# Mutating a nanobody against a Sel1 repeat protein

The target is a Sel1 repeat family protein from Alphaproteobacteria.

Target sequence: MRNRFVVMLLTSAVALSASFAQAATRSNGPIEMAKVEDPASEMKCLEAFVNSEFDFAHSLCLSLAQQGMPDAQLVTGLMYALGEGTEQNSNLAKLWLKEAVRNGSLEAKEALVDLKLAD

Starting nanobody, numbered sequentially along the chain: EVQLVESGGGLVQPGGSLTLSCAASGSTFGVAITAWYRQAPGKKRELVAGITNYGSTAYMDSVKGRFTISRDNAKNSVYLQMNSLRAEDTAVYYCAAIVIIVRGGVKRYAYWGQGTLVTVSS

This is the structural model for those sequences.
Amino acid sequence: MRNRFVVMLLTSAVALSASFAQAATRSNGPIEMAKVEDPASEMKCLEAFVNSEFDFAHSLCLSLAQQGMPDAQLVTGLMYALGEGTEQNSNLAKLWLKEAVRNGSLEAKEALVDLKLAD
Amino acid sequence: EVQLVESGGGLVQPGGSLTLSCAASGSTFGVAITAWYRQAPGKKRELVAGITNYGSTAYMDSVKGRFTISRDNAKNSVYLQMNSLRAEDTAVYYCAAIVIIVRGGVKRYAYWGQGTLVTVSS
């Protein structure tokens, strides 16, 4: 019941923006080392994404992605590709999806191909 | 489409153990998380434990050290081993699968089982 409604809400409009925020976020490596997350936080990131809690999901998943968590990297990449919780950004989507592949995500490998981001 | 069937619920004394099973059928392509939720009478449903396709696990604080989630890919099944059960663990336990499908556009779904009752009573 709740989840079917959430899935329908995930068809949010795509907003295009290649921004300096992408580069600044990537260059802020010390932020990754300064954050200590609850081991359960990655599950909360995925749960928030499926429930269309996009602002919360983007904030949490990005933080965990910067710590190298592959499911968070997948979701972060998808959120940039779709403009969910953030402005759409194909370069950031590609960056995070490729990082998820490096960390073992088969779903991210499929996403790169299907979203035409492989190169 | 995924169908989930829970089993293993029942009546148990405090301190006892139960193993819950969640068997998935239909297409399991795209399942990112299988999780157990529970709902006690008069309370909101809460996440108990989850497991990803990569074997990463998460637990709510009150069950850490007592409950273990695991998976058997050959049987498309996920298990919740519940040890040192307490009265507050009494609830209907639900299995859920969170599915992310990227082919043909990004789609995300949640599927739910019908629930299995666990009663912890002396």

All structures and effects described here are computed predictions, unconfirmed by experiment.

## Trial 1: p.Ala110Ile

The CDR3 mutation p.Ala110Ile scores above the starting design and is carried forward. Binder Ala110 only grazes target Val50, whereas isoleucine packs against it. The pose shifts, and binder Ile100 gains contact with target Leu46. The larger hydrophobic side chain probably covers nonpolar surface that a methyl group leaves exposed.

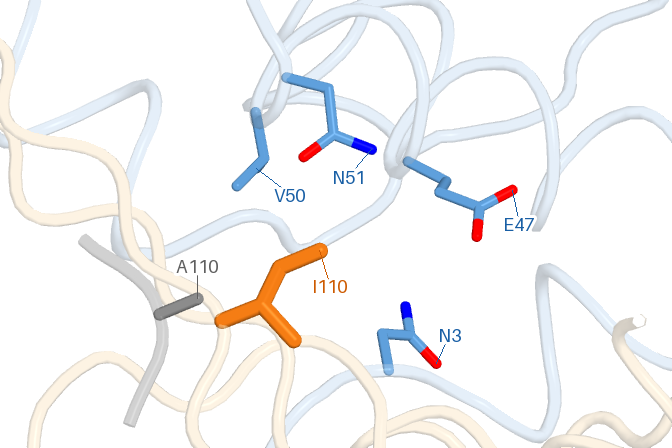
The p.Ala110Ile site, with the old side chain gray, the new one orange, and target Asn3, Glu47, Val50 and Asn51 blue. Each close-up shows one of several predicted models, with close polar atoms joined by dashes; the text counts only contacts that most of the models share.

## Trial 2: p.Tyr54Trp

In CDR2, p.Tyr54Trp is predicted to impair binding relative to the best design so far, so tyrosine stays. Binder Tyr54 rests against target Pro70 and Asp71. Tryptophan keeps Pro70 but trades Asp71 for target Gly104 as the pose shifts. Its fused rings may be too bulky to sit as tyrosine does.

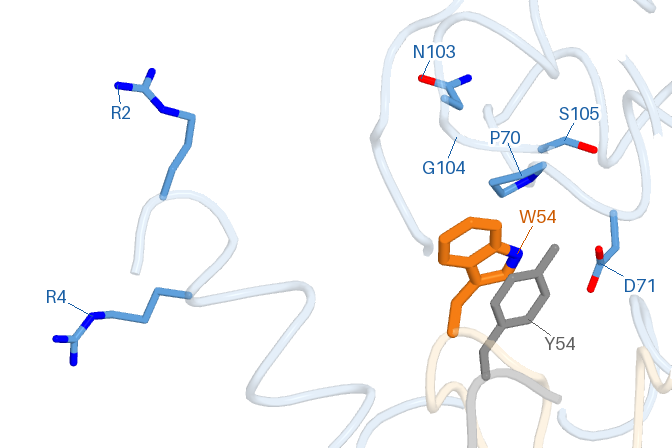
The p.Tyr54Trp site with target residues including Pro70, Asp71, Asn103, Gly104 and Ser105.

## Trial 3: p.Arg108Trp

Predicted binding is sharply reduced by p.Arg108Trp in CDR3, and the mutation is dropped. Binder Arg108 lies against target Phe49, Val50 and Phe54 and forms a salt bridge with Glu84. The tryptophan variant cannot be placed reliably, so its contacts are unknown. Arginine plausibly suits this site because it combines a long stem for packing with a charged tip, which tryptophan lacks.

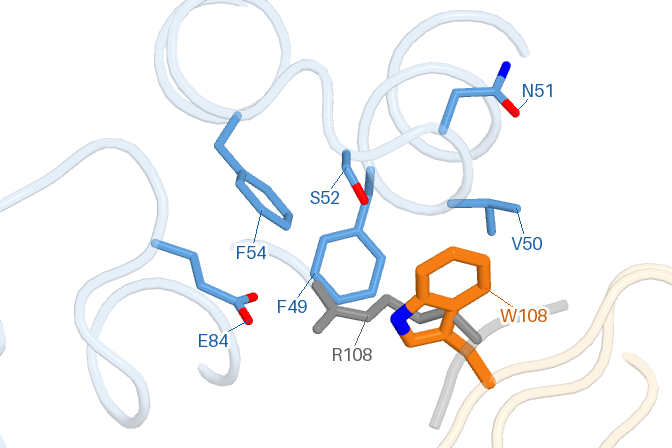
The p.Arg108Trp site with target residues including Phe49, Val50, Phe54 and Glu84.

## Trial 4: p.Ile100Arg

Also in CDR3, p.Ile100Arg scores far below the best design so far and is discarded. Binder Ile100 sits on a hydrophobic patch formed by target Leu46, Phe49 and Val50. With arginine, no dependable pose emerges. A likely explanation is that the patch needs a snug nonpolar partner and offers nothing to offset the cost of burying a charge.

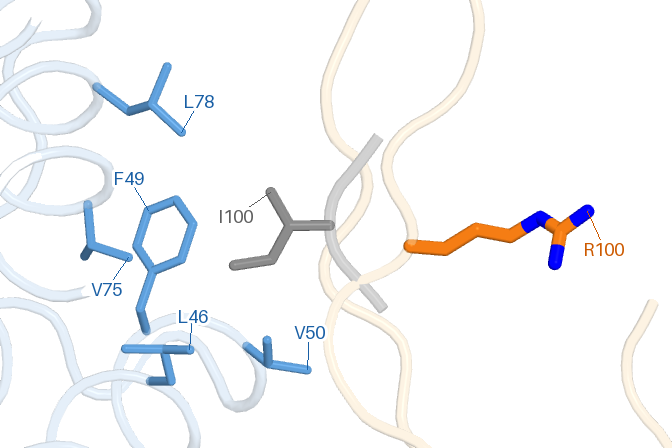
The p.Ile100Arg variant laid onto the earlier design's pose, with target Leu46, Phe49, Val50, Val75 and Leu78.

## Trial 5: p.Ile98Phe

With p.Ile98Phe in CDR3, predicted binding is essentially unchanged, and isoleucine stays. Binder Ile98 contacts target Glu47, while phenylalanine reaches both Glu47 and Val50. The pose shifts, however, and binder Ile100 loses its packing against target Leu46. The gain and the loss may roughly cancel.

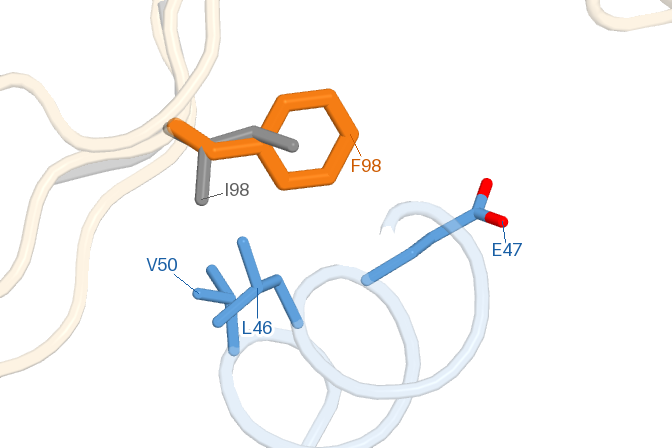
The p.Ile98Phe site with target Leu46, Glu47 and Val50.

## Trial 6: p.Ala32His

The CDR1 mutation p.Ala32His is predicted to stabilize the complex greatly, and it joins p.Ala110Ile in the best design so far. Binder Ala32 hardly reaches target Leu46 and Asp71. Histidine packs against both, adds target Glu107, and hydrogen-bonds to Asp71. Its ring probably fills spare space while offering polar nitrogens to acidic surroundings. The predicted gain comes even though binder Val106 loses its packing against target Phe49.

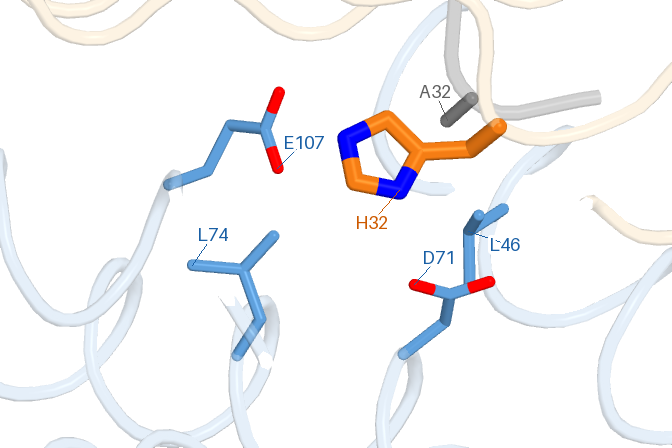
The p.Ala32His site with target Leu46, Asp71, Leu74 and Glu107.

## Trial 7: p.Ile100Gly

The predicted effect of p.Ile100Gly is strongly negative, so CDR3 keeps its isoleucine. Binder Ile100 at this stage presses against target Leu46 and Phe49, and the glycine variant yields no trustworthy pose. Glycine removes the side chain and makes the backbone more flexible. Since both arginine and glycine are costly, the loss of hydrophobic packing is a plausible shared cause.

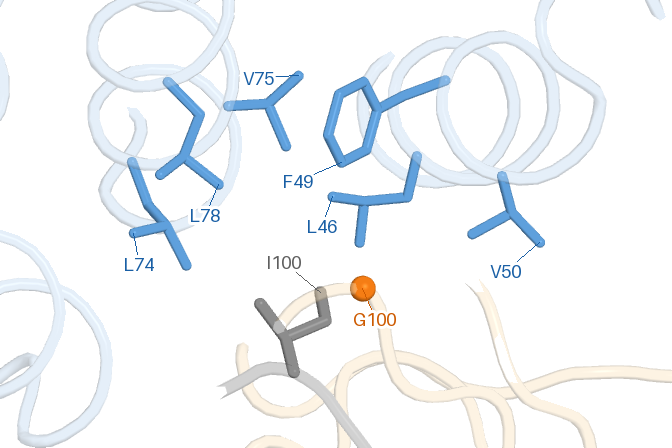
The p.Ile100Gly site with target residues including Leu46, Phe49, Val50 and Leu78.

## Trial 8: p.His32Val

Back in CDR1, p.His32Val scores below the best design so far, and histidine is retained. Binder His32 contacts target Leu46, Asp71 and Glu107, with a hydrogen bond to Asp71. Valine keeps only Glu107, and binder Ile100 also loses target Leu46. Like alanine, valine is small and nonpolar, which suggests that histidine's reach, its polarity or both matter here.

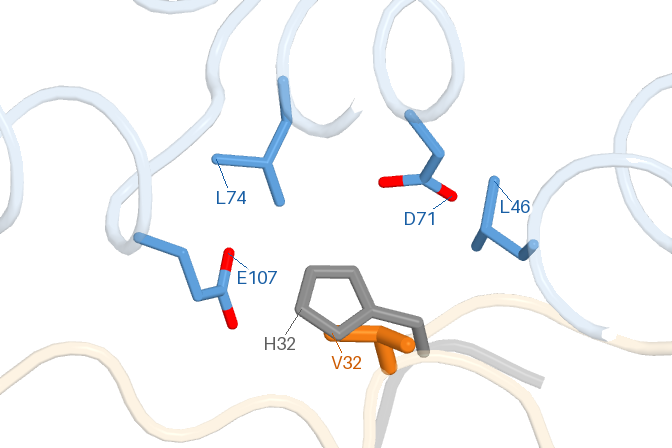
The p.His32Val site with target Leu46, Asp71, Leu74 and Glu107.

## Trial 9: p.Tyr109Leu

The CDR3 mutation p.Tyr109Leu scores about level with the best design so far and is not adopted. Tyrosine and leucine each merely brush target Val50. Although both neighboring binder residues pack against that valine, this side chain seems to contribute little.

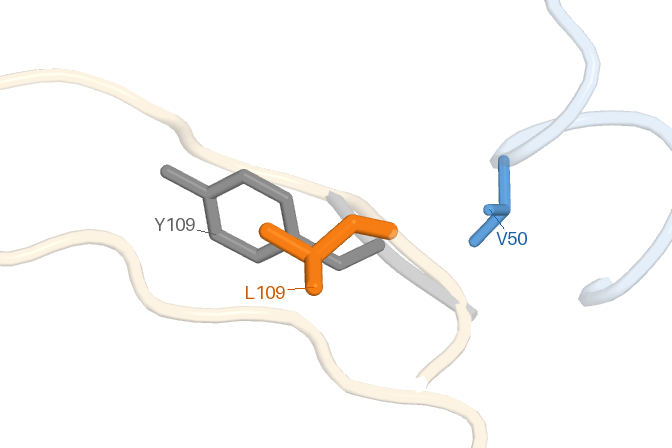
The p.Tyr109Leu site with target Val50.

## Trial 10: p.Thr52Asn

In CDR2, p.Thr52Asn is predicted to improve binding and becomes part of the best design so far. Binder Thr52 makes only glancing contact with target Glu42 and Met43. Asparagine does the same and also just reaches target Asp71. An amide could suit these acidic neighbors, but no hydrogen bond appears, and such faint contacts do not explain the gain.

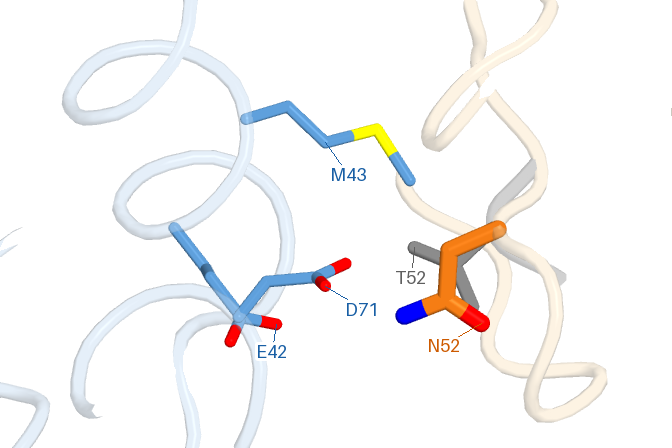
The p.Thr52Asn site with target Glu42, Met43 and Asp71.

## Trial 11: p.Thr57Val

The predicted effect of p.Thr57Val in CDR2 is neutral, and threonine remains. Both side chains only skim target Pro39, so exchanging a hydroxyl for a methyl probably matters little. Binder Tyr54 picks up contact with target Gly104, without evident benefit.

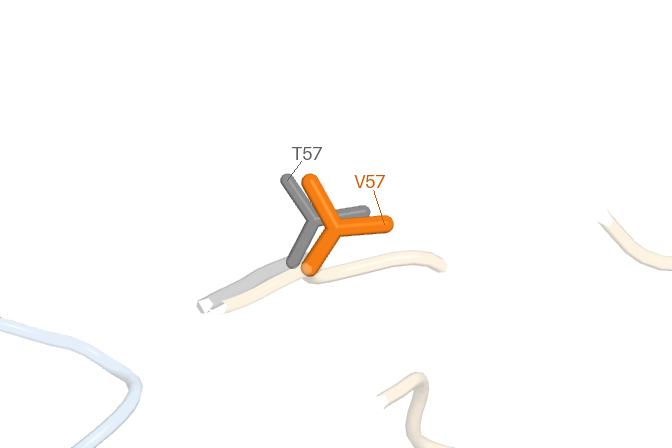
The p.Thr57Val site, with no target residue close enough to be drawn.

## Trial 12: p.Arg103His

Predicted binding is about the same after p.Arg103His in CDR3, and the mutation is not kept. Binder Arg103 forms a salt bridge with target Glu110, while histidine packs against that glutamate and hydrogen-bonds to it. Either the new contacts compensate, or the salt bridge contributes little.

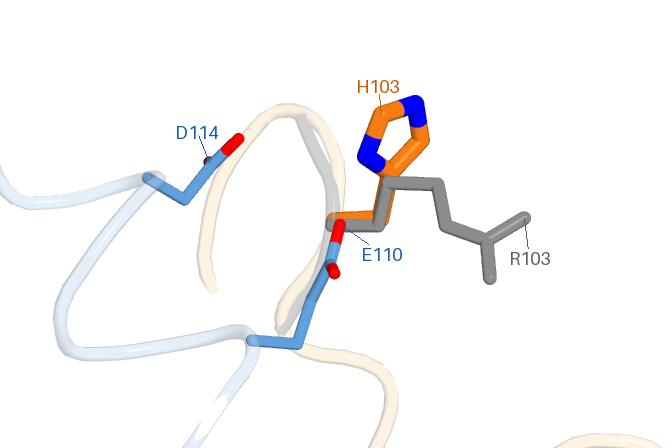
The p.Arg103His site with target Glu110 and Asp114.

## Trial 13: p.Tyr54Leu

The CDR2 mutation p.Tyr54Leu is predicted to destabilize the complex and is set aside. Binder Tyr54 leans on target Pro70, which leucine scarcely reaches. Aromatic rings often pack well against proline, yet tryptophan also scores below tyrosine, so ring size and shape probably count too.

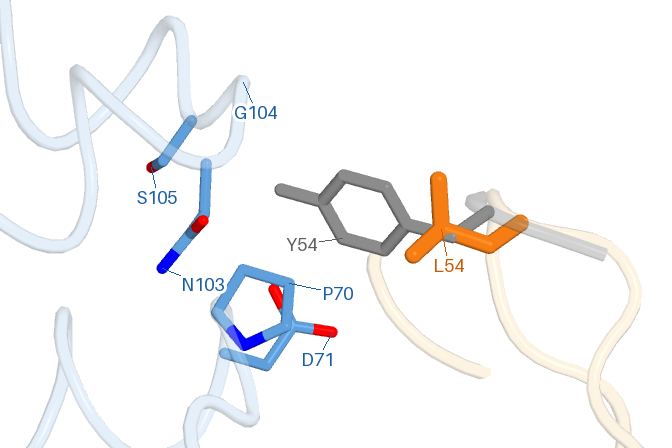
The p.Tyr54Leu site with target Pro70, Asp71, Asn103, Gly104 and Ser105.

## Trial 14: p.Arg103Glu

Reversing a CDR3 charge with p.Arg103Glu leaves predicted binding roughly unchanged, and arginine stays. The salt bridge to target Glu110 disappears, and glutamate only grazes target Asp114. Binder Val102 trades target Glu110 for Asp114, binder Val106 regains target Phe49, and binder Arg108 loses target Phe54. With both histidine and glutamate tolerated, this salt bridge appears dispensable.

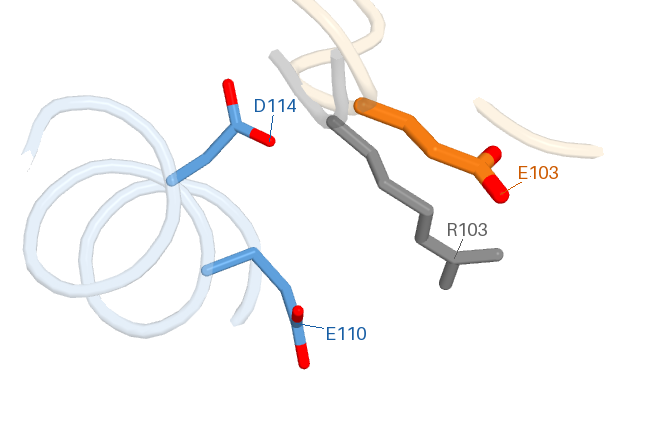
The p.Arg103Glu site with target Glu110 and Asp114.

## Trial 15: p.Tyr59Phe

In CDR2, p.Tyr59Phe scores on a par with the best design so far and is not carried forward. Either ring makes only marginal contact with target Ala40, so the tyrosine hydroxyl seems to have little role at the interface.

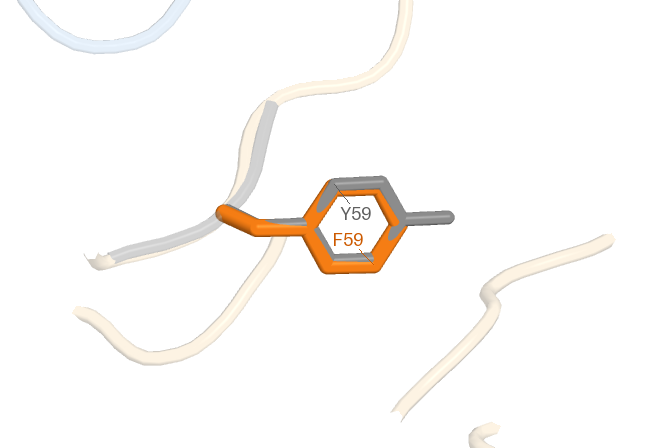
The p.Tyr59Phe site, with the old binder laid onto the new pose and no target residue close enough to be drawn.

## The final design

The best design overall carries p.Ala32His, p.Thr52Asn and p.Ala110Ile. It scores far above the starting nanobody, and its interface is predicted with confidence.

Final sequence: EVQLVESGGGLVQPGGSLTLSCAASGSTFGVHITAWYRQAPGKKRELVAGINNYGSTAYMDSVKGRFTISRDNAKNSVYLQMNSLRAEDTAVYYCAAIVIIVRGGVKRYIYWGQGTLVTVSS

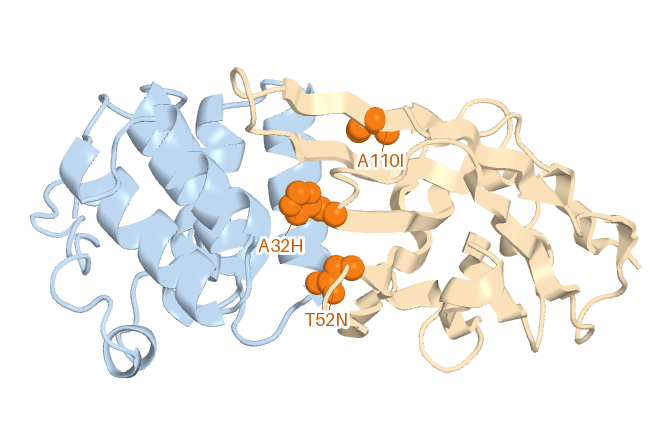
The whole final complex, with the target pale blue, the binder pale orange, and side chains that differ from the start as orange spheres.

## What this target wants from a binder

The predictions favor a CDR3 that covers target Leu46, Phe49 and Val50, with hydrophobic isoleucines at binder positions 100 and 110. Beside them, binder Arg108 supplies both packing and a salt bridge to target Glu84.

In CDR1, histidine is favored at position 32. In the final model it packs against target Leu74 and Glu107 without the earlier hydrogen bond to Asp71, so that bond may not be essential. In CDR2, the predictions prefer Tyr54 against target Pro70 and, for unclear reasons, asparagine over threonine at binder position 52.

The changes to avoid most, by these predictions, are arginine or glycine at binder position 100 and tryptophan at 108. Small nonpolar residues at 32 and leucine or tryptophan at 54 are also disfavored. Binder positions 57, 59, 98, 103 and 109 tolerate the substitutions tried, with no clear change in predicted binding.